# Reshaping a minibinder against a bacterial IPExxxVDY family protein

Target, a bacterial IPExxxVDY family protein (possibly a single domain of it): MQWLDEDFADACDFELLGLSSHLPPHRLAWELNQHLEWRLEFFKVLEIQQRKGHSEHTVYRYEDASSHGSQTWYVIENKAPNGMVARFKGGAEMDYLVQAMDETGAAVEAIGRIRPMRGINYILQLDPLESGAIEHLALMDIIPEAED

Starting minibinder, 87 residues: MERAIEIIRSSESFEELLERLEAYHEELARLYQEEGELSPDEDAAWAHLHEAIFIVRLAINGHPPYNKPLEEIKAYLEKIARKEEER

Predicted starting complex, target first:
Amino acid sequence: MQWLDEDFADACDFELLGLSSHLPPHRLAWELNQHLEWRLEFFKVLEIQQRKGHSEHTVYRYEDASSHGSQTWYVIENKAPNGMVARFKGGAEMDYLVQAMDETGAAVEAIGRIRPMRGINYILQLDPLESGAIEHLALMDIIPEAED
Amino acid sequence: MERAIEIIRSSESFEELLERLEAYHEELARLYQEEGELSPDEDAAWAHLHEAIFIVRLAINGHPPYNKPLEEIKAYLEKIARKEEER
Repeated sequence: MQWLDEDFADACDFELLGLSSHLPPHRLAWELNQHLEWRLEFFKVLEIQQRKGHSEHTVYRYEDASSHGSQTWYVIENKAPNGMVARFKGGAEMDYLVQAMDETGAAVEAIGRIRPMRGINYILQLDPLESGAIEHLALMDIIPEAED
Repeated sequence: MERAIEIIRSSESFEELLERLEAYHEELARLYQEEGELSPDEDAAWAHLHEAIFIVRLAINGHPPYNKPLEEIKAYLEKIARKEEER
């Protein structure tokens, strides 16, 4: 599926962080859960058609269903052997993306809590419109039909 | 990984499968917490358990695409376990 950037402006109702870490996805999710008191759980393997085959990216999900509304988080393995989910202008390559659904400011607040964690090299806020991957990020909540 | 596969093969219900997968996950999580690391085989098994537990929970709740008989889910879990070992 191919989308135009201006059509995506209304679909980018989320905040995006880039995170550099050598931890594999299951260990990063565990560490985030311990430090943030989250309950990230495996959600899906995101498959992306690349020029030379499919790339596969592990995704973890946490839904914080507080009494004041829900906040859904995704932790997305950005790099895989056959490609990346998102590439940013200027060549920035992030190991992980952290997506906070809705523009509540929760992602910016989380930076200060995540940055000092062991195993995190750096974390920064990203502009989703510059990702080149809005078609995947805007539809992150969808679990595709059976994978074989 | 052999232990995870044994749990999958020998369990006779979704409830037994889930309980035993969760117990093994807790064991590996405790080892990671206590020792700060796992062997490569233990770490691969731990990663697989995260996905396996998720799939079994969806199967128990009848959630597509995992609303399938036990033996089909077990075969799928073994397939992804072999794929994980190859990484």

The site on the target combined a helical patch (His26, Arg27, Trp30, Glu31), a strand surface (Glu41, Phe42, Phe43, Glu56, Tyr60) and an acidic tail. Binder helix 2 lay against the patch, helix 3 spanned patch and strands, the following loop met the tail, and helix 4 added a salt bridge.

All structures and effects on binding were computed, not measured. Each mutant was built on and compared with the best design so far, called the template. Residues belong to the binder unless marked as the target's.

## The helical patch and the contact with target Phe42

Introducing methionine in place of Tyr32, asparagine in place of Asp43, phenylalanine in place of Pro65 and proline in place of Tyr76 was predicted to lower binding sharply. Tyr32 had hydrogen-bonded to target Glu31, while Asp43 had hydrogen-bonded to target His26 and formed a salt bridge with target Arg27. The mutant could not be placed reliably. Losing that charge could have hurt, as could a proline within helix 4.

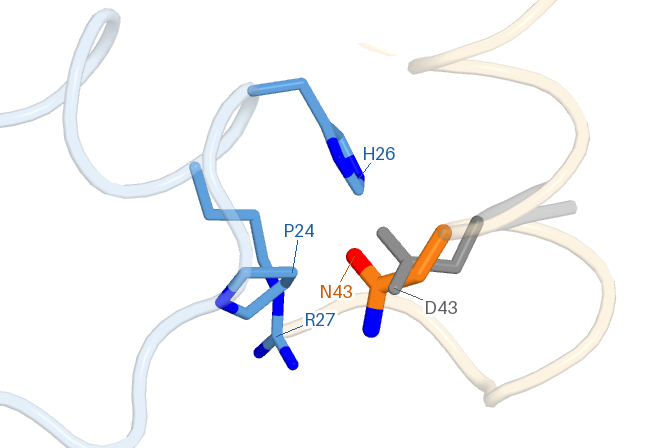
Asparagine (orange) in place of Asp43 (gray), overlaid on the template's pose, with target Pro24, His26 and Arg27 in blue. Here and below, any dashes link polar atoms that lie close in one sampled model; some don't hold up in repeat predictions, and the text doesn't count them.

The next mutant tried phenylalanine in place of His25 and histidine in place of Glu51; modelled binding rose. His25 had only grazed target Trp30, whereas phenylalanine packed against it, and position 51 stayed on target Phe42. Tyr32 gained packing against target Glu31, although His50 lost its hydrogen bond to target Tyr60 and Pro65 left target Ala146. Better burial of the tryptophan is a plausible explanation, but neither replacement was tested alone. Both were carried into the new template.

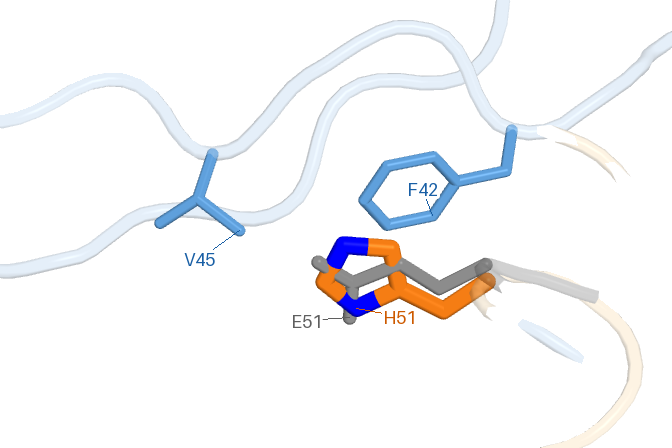
Histidine in place of Glu51, with target Phe42 and Val45.

With lysine in place of Tyr32, serine in place of Ala47, methionine in place of His51 and tyrosine in place of Arg57, predicted affinity fell steeply. No dependable pose emerged. Tyrosine could not reproduce Arg57's salt bridge to target Glu41, and lysine may have brought an unwelcome positive charge near target Arg27.

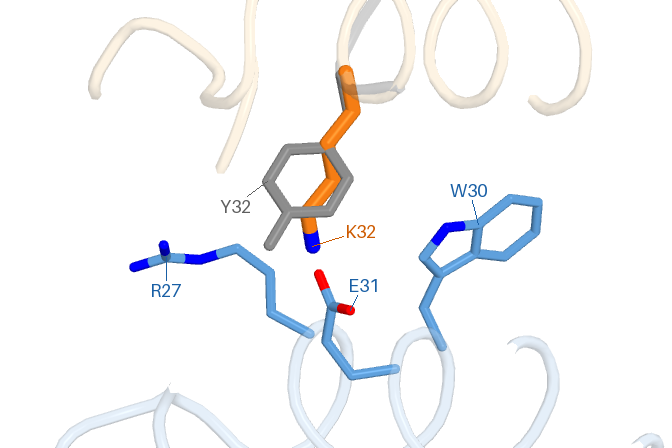
Lysine in place of Tyr32, overlaid on the template's pose, with target Arg27, Trp30 and Glu31.

## The target's aromatic surface

The mutant with serine in place of His50 and tyrosine in place of Phe54 was expected to bind far more weakly than the template. His50 had rested against target His26 and Tyr60, which serine hardly reached. Tyr54 preserved the contacts with target Phe42 and Phe43, making the missing ring at position 50 the likelier cause.

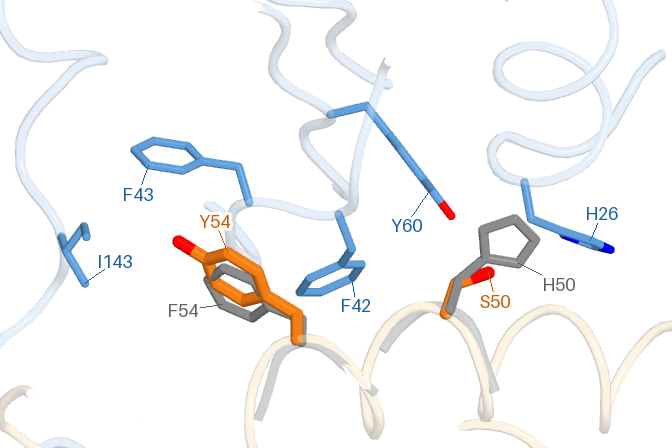
Serine in place of His50 and tyrosine in place of Phe54, with target His26, Phe42, Phe43 and Tyr60.

Introducing tryptophan in place of His50 and methionine in place of His51 left predicted binding about the same. Tryptophan kept target His26 and Tyr60, reached the target's Ala29, Trp30 and Phe42, and hydrogen-bonded to target Glu41. Methionine still met target Phe42. There was evidently room for a larger ring, but the contacts did not explain why it brought no net gain. The template was retained.

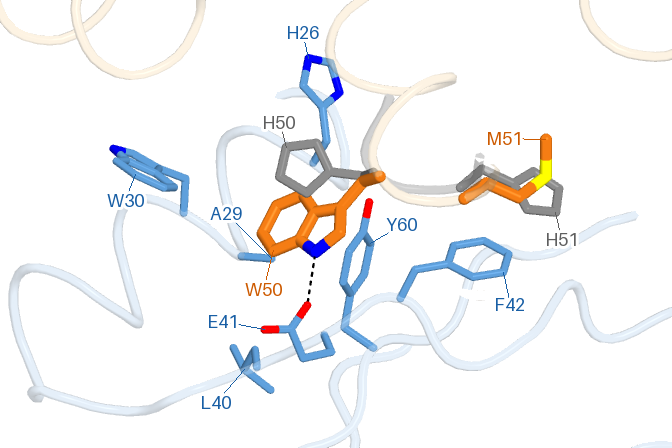
Tryptophan in place of His50 and methionine in place of His51, with target His26, Trp30, Glu41, Phe42 and Tyr60.

Methionine was tried in place of Phe25, with valine in place of His51; modelled binding dropped heavily. Valine still touched target Phe42, but methionine made no stable contact. Ala29 also came off target Trp30, Tyr32 stopped packing against target Glu31, and His50 left target His26. This suggested that Phe25 helped seat its neighbours on the helical patch.

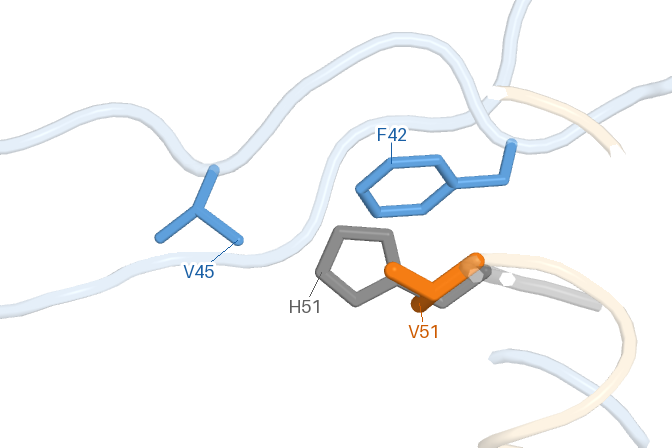
Valine in place of His51, with target Phe42 and Val45.

When leucine went in place of Ala47 and phenylalanine in place of Lys83, computed affinity fell a long way, and the pose became uncertain. Ala47 had sat against target His26, where leucine may have been too bulky. Phenylalanine also could not supply Lys83's salt bridge to target Glu56.

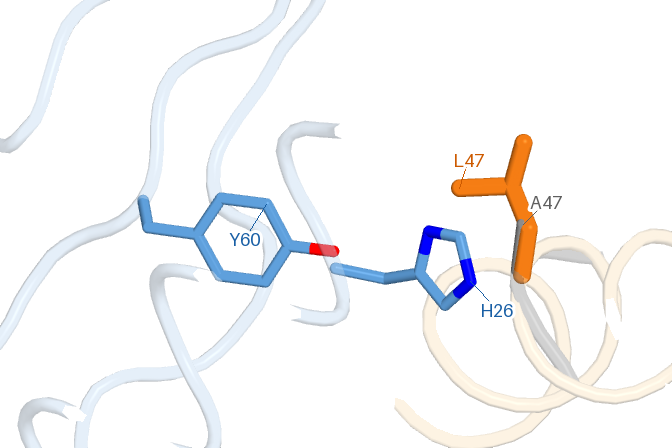
Leucine in place of Ala47, with target His26 and Tyr60.

## The charged contacts and their neighbours

Asparagine in place of His51, together with glutamine in place of Arg57, was expected to make binding much weaker. The pair removed a ring from target Phe42 and a positive charge from beside target Glu41. Without a trustworthy pose, the two losses could not be weighed against each other.

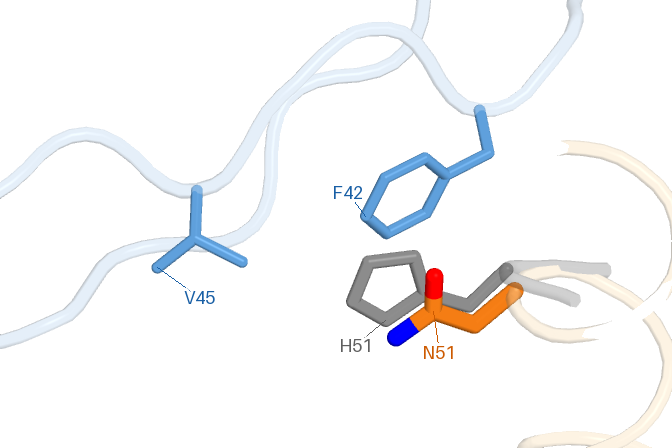
Asparagine in place of His51, with target Phe42 and Val45.

Introducing tryptophan in place of Ala29, proline in place of Tyr32, tryptophan in place of His51 and tyrosine in place of Lys83 greatly lowered predicted binding. The binder found no convincing position. Crowding at target Trp30, a proline distorting helix 2 and loss of the bridge to target Glu56 were all possible causes.

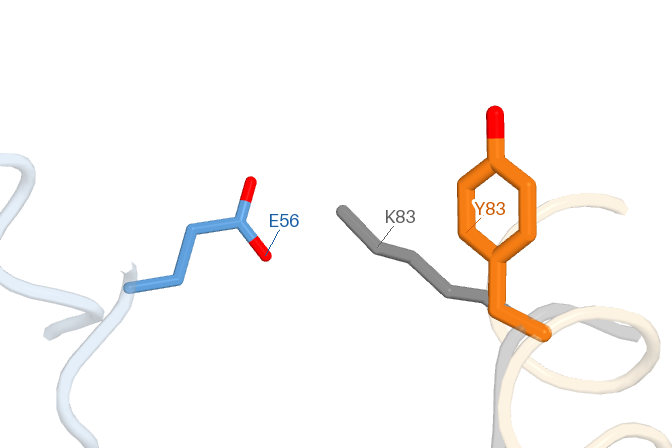
Tyrosine in place of Lys83, overlaid on the template's pose, with target Glu56.

Another mutant tried histidine in place of Asp43, isoleucine in place of both Trp46 and His51, and arginine in place of Pro65; modelled binding plunged. Trp46 had covered the target's His26, Arg27 and Trp30, while Pro65 had only brushed target Glu145. The new arrangement was unresolved, but giving up that broad ring along with Asp43's polar bonds was probably costly.

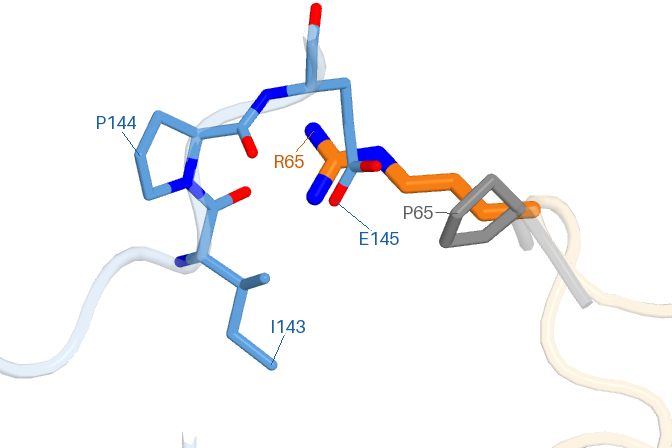
Arginine in place of Pro65, overlaid on the template's pose, with target Ile143, Pro144 and Glu145.

With glutamine in place of both Tyr32 and Ala47, glutamate in place of Asp43 and tyrosine in place of Arg57, predicted affinity fell sharply. The old residues had engaged both the helical patch and target Glu41, and no reliable contacts could be assigned to their successors.

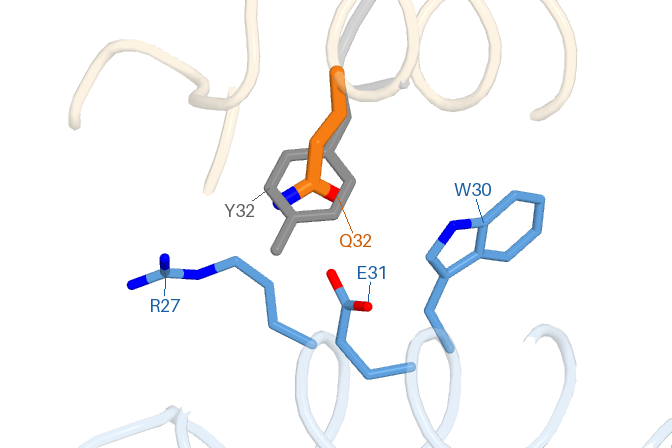
Glutamine in place of Tyr32, overlaid on the template's pose, with target Arg27, Trp30 and Glu31.

The mutant with alanine in place of Tyr32 and glutamate in place of Asp43 was expected to bind far less tightly, and it lacked a settled pose. Alanine removed the ring that had lain across target Arg27, Trp30 and Glu31. Glutamate kept the charge, but its extra length may have misaligned the bonds to target His26 and Arg27.

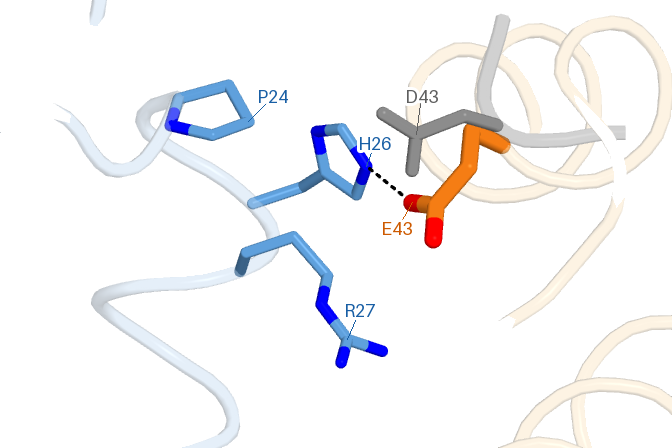
Glutamate in place of Asp43, with target Pro24, His26 and Arg27.

## The middle of helix 3 and the target's tail

Introducing phenylalanine in place of His50, asparagine in place of His63, arginine in place of Lys79 and tyrosine in place of Glu84 raised predicted binding. Phe50 kept target His26 and Tyr60 and added target Trp30, so a nonpolar ring may have suited these aromatic surroundings. Asn63 made no lasting contact, Arg79 skimmed target Glu147 and Asp148, and Tyr84 grazed target Phe42. Tyr66 also gained contact with target Ala146. No replacement could be credited alone, and all four entered the template.

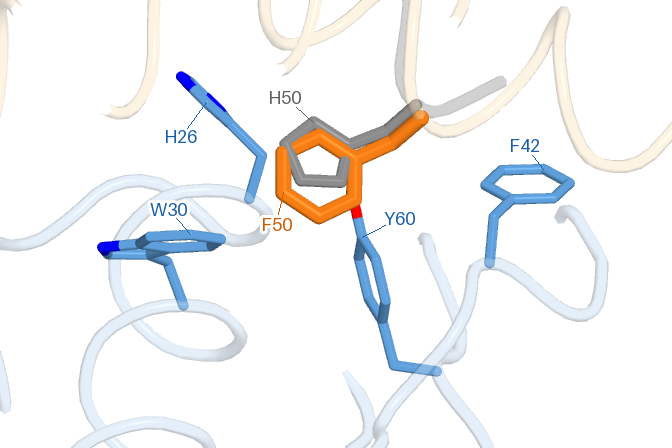
Phenylalanine in place of His50, with target His26, Trp30, Phe42 and Tyr60.

Methionine was tried in place of Gln33, with tryptophan in place of Asp43, leucine in place of Phe50 and lysine in place of Pro65; modelled binding dropped steeply. Gln33 and Phe50 had both touched target Trp30, and tryptophan could not form Asp43's salt bridge. With the pose in doubt, the cause remained open.

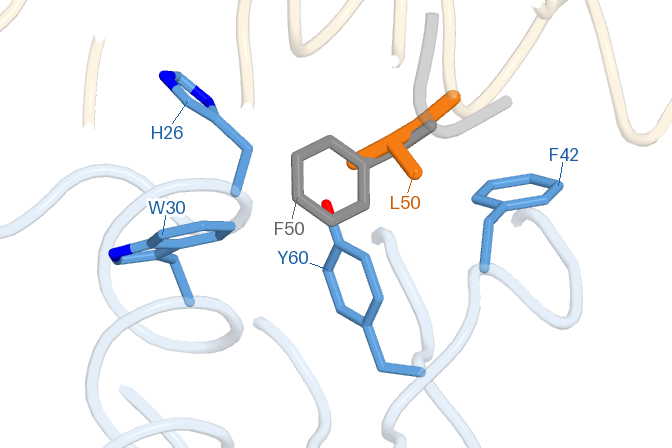
Leucine in place of Phe50, with target His26, Trp30, Phe42 and Tyr60.

When tyrosine went in place of Phe25, glycine in place of Tyr32, leucine in place of Phe50 and glutamate in place of Phe54, computed affinity fell drastically. No credible pose remained. The mutant had shed rings facing both patch and strands, and glutamate was probably a poor partner for target Phe42 and Phe43.

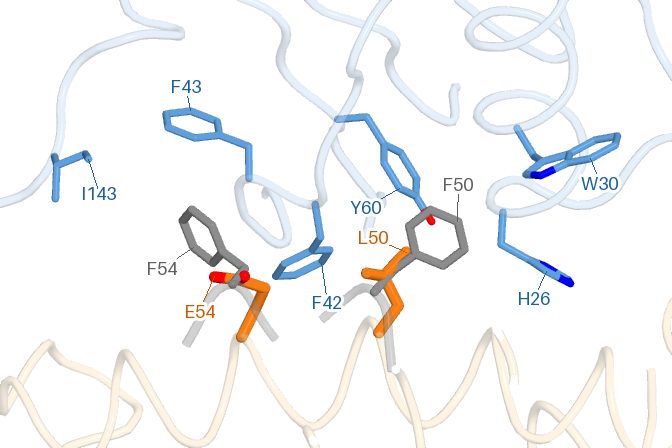
Leucine in place of Phe50 and glutamate in place of Phe54, with target His26, Trp30, Phe42, Phe43 and Tyr60.

Valine in place of Ala29, isoleucine in place of Ala47, asparagine in place of Phe50 and phenylalanine in place of Tyr84 were together expected to weaken binding greatly. The alanines had fitted against target Trp30 and His26, respectively. Branched side chains may have crowded those spots while asparagine gave up aromatic packing, though the pose was too uncertain to tell.

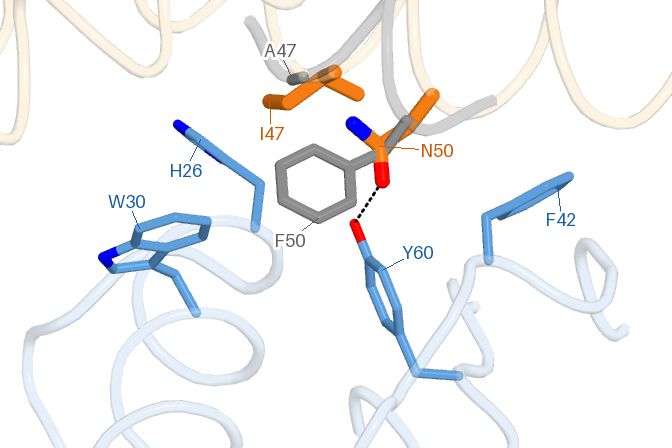
Asparagine in place of Phe50 and isoleucine in place of Ala47, with target His26, Trp30, Phe42 and Tyr60.

Introducing lysine in place of both Ala47 and Tyr84, histidine in place of Arg57 and arginine in place of Tyr76 sharply lowered predicted binding. Lys47 still met target His26, but the salt bridge to target Glu41 vanished, and Gln33 and Phe50 came away from target Trp30. Lys84 made no steady contact, and Arg76, like the tyrosine before it, only brushed the tail. Adding positive charge there apparently did not offset the losses.

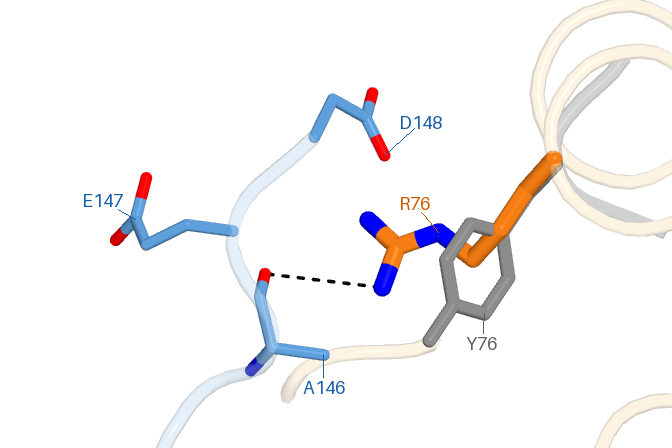
Arginine in place of Tyr76, with target Ala146, Glu147 and Asp148.

## The interface as a whole

The best design carried Phe25, Phe50, His51, Asn63, Arg79 and Tyr84. It was predicted to bind far better than the start, with a confidently modelled interface.

Final sequence: MERAIEIIRSSESFEELLERLEAYFEELARLYQEEGELSPDEDAAWAHLFHAIFIVRLAINGNPPYNKPLEEIKAYLERIARKYEER

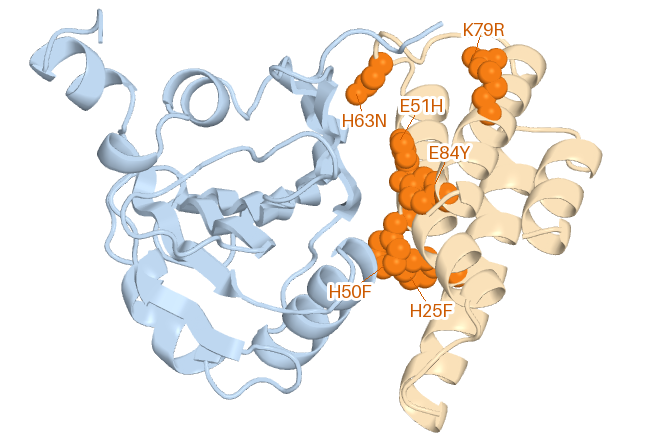
The final complex, with the target pale blue, the binder pale orange and side chains that differ from the start as orange spheres.

The predictions favored aromatic side chains against this target's aromatic surface: Phe25, Tyr32 and Trp46 around target Trp30, a ring at position 50 against target His26 and Tyr60, and His51 and Phe54 on target Phe42. They also favored small residues at positions 29 and 47 and matched charges, with Asp43 facing target Arg27, Arg57 facing target Glu41 and Lys83 facing target Glu56.

They disfavored removing those rings or salt bridges, enlarging the two alanines, and putting proline or glycine into the helices. Because every mutant combined replacements, the evidence was stronger for this overall pattern than for any single position.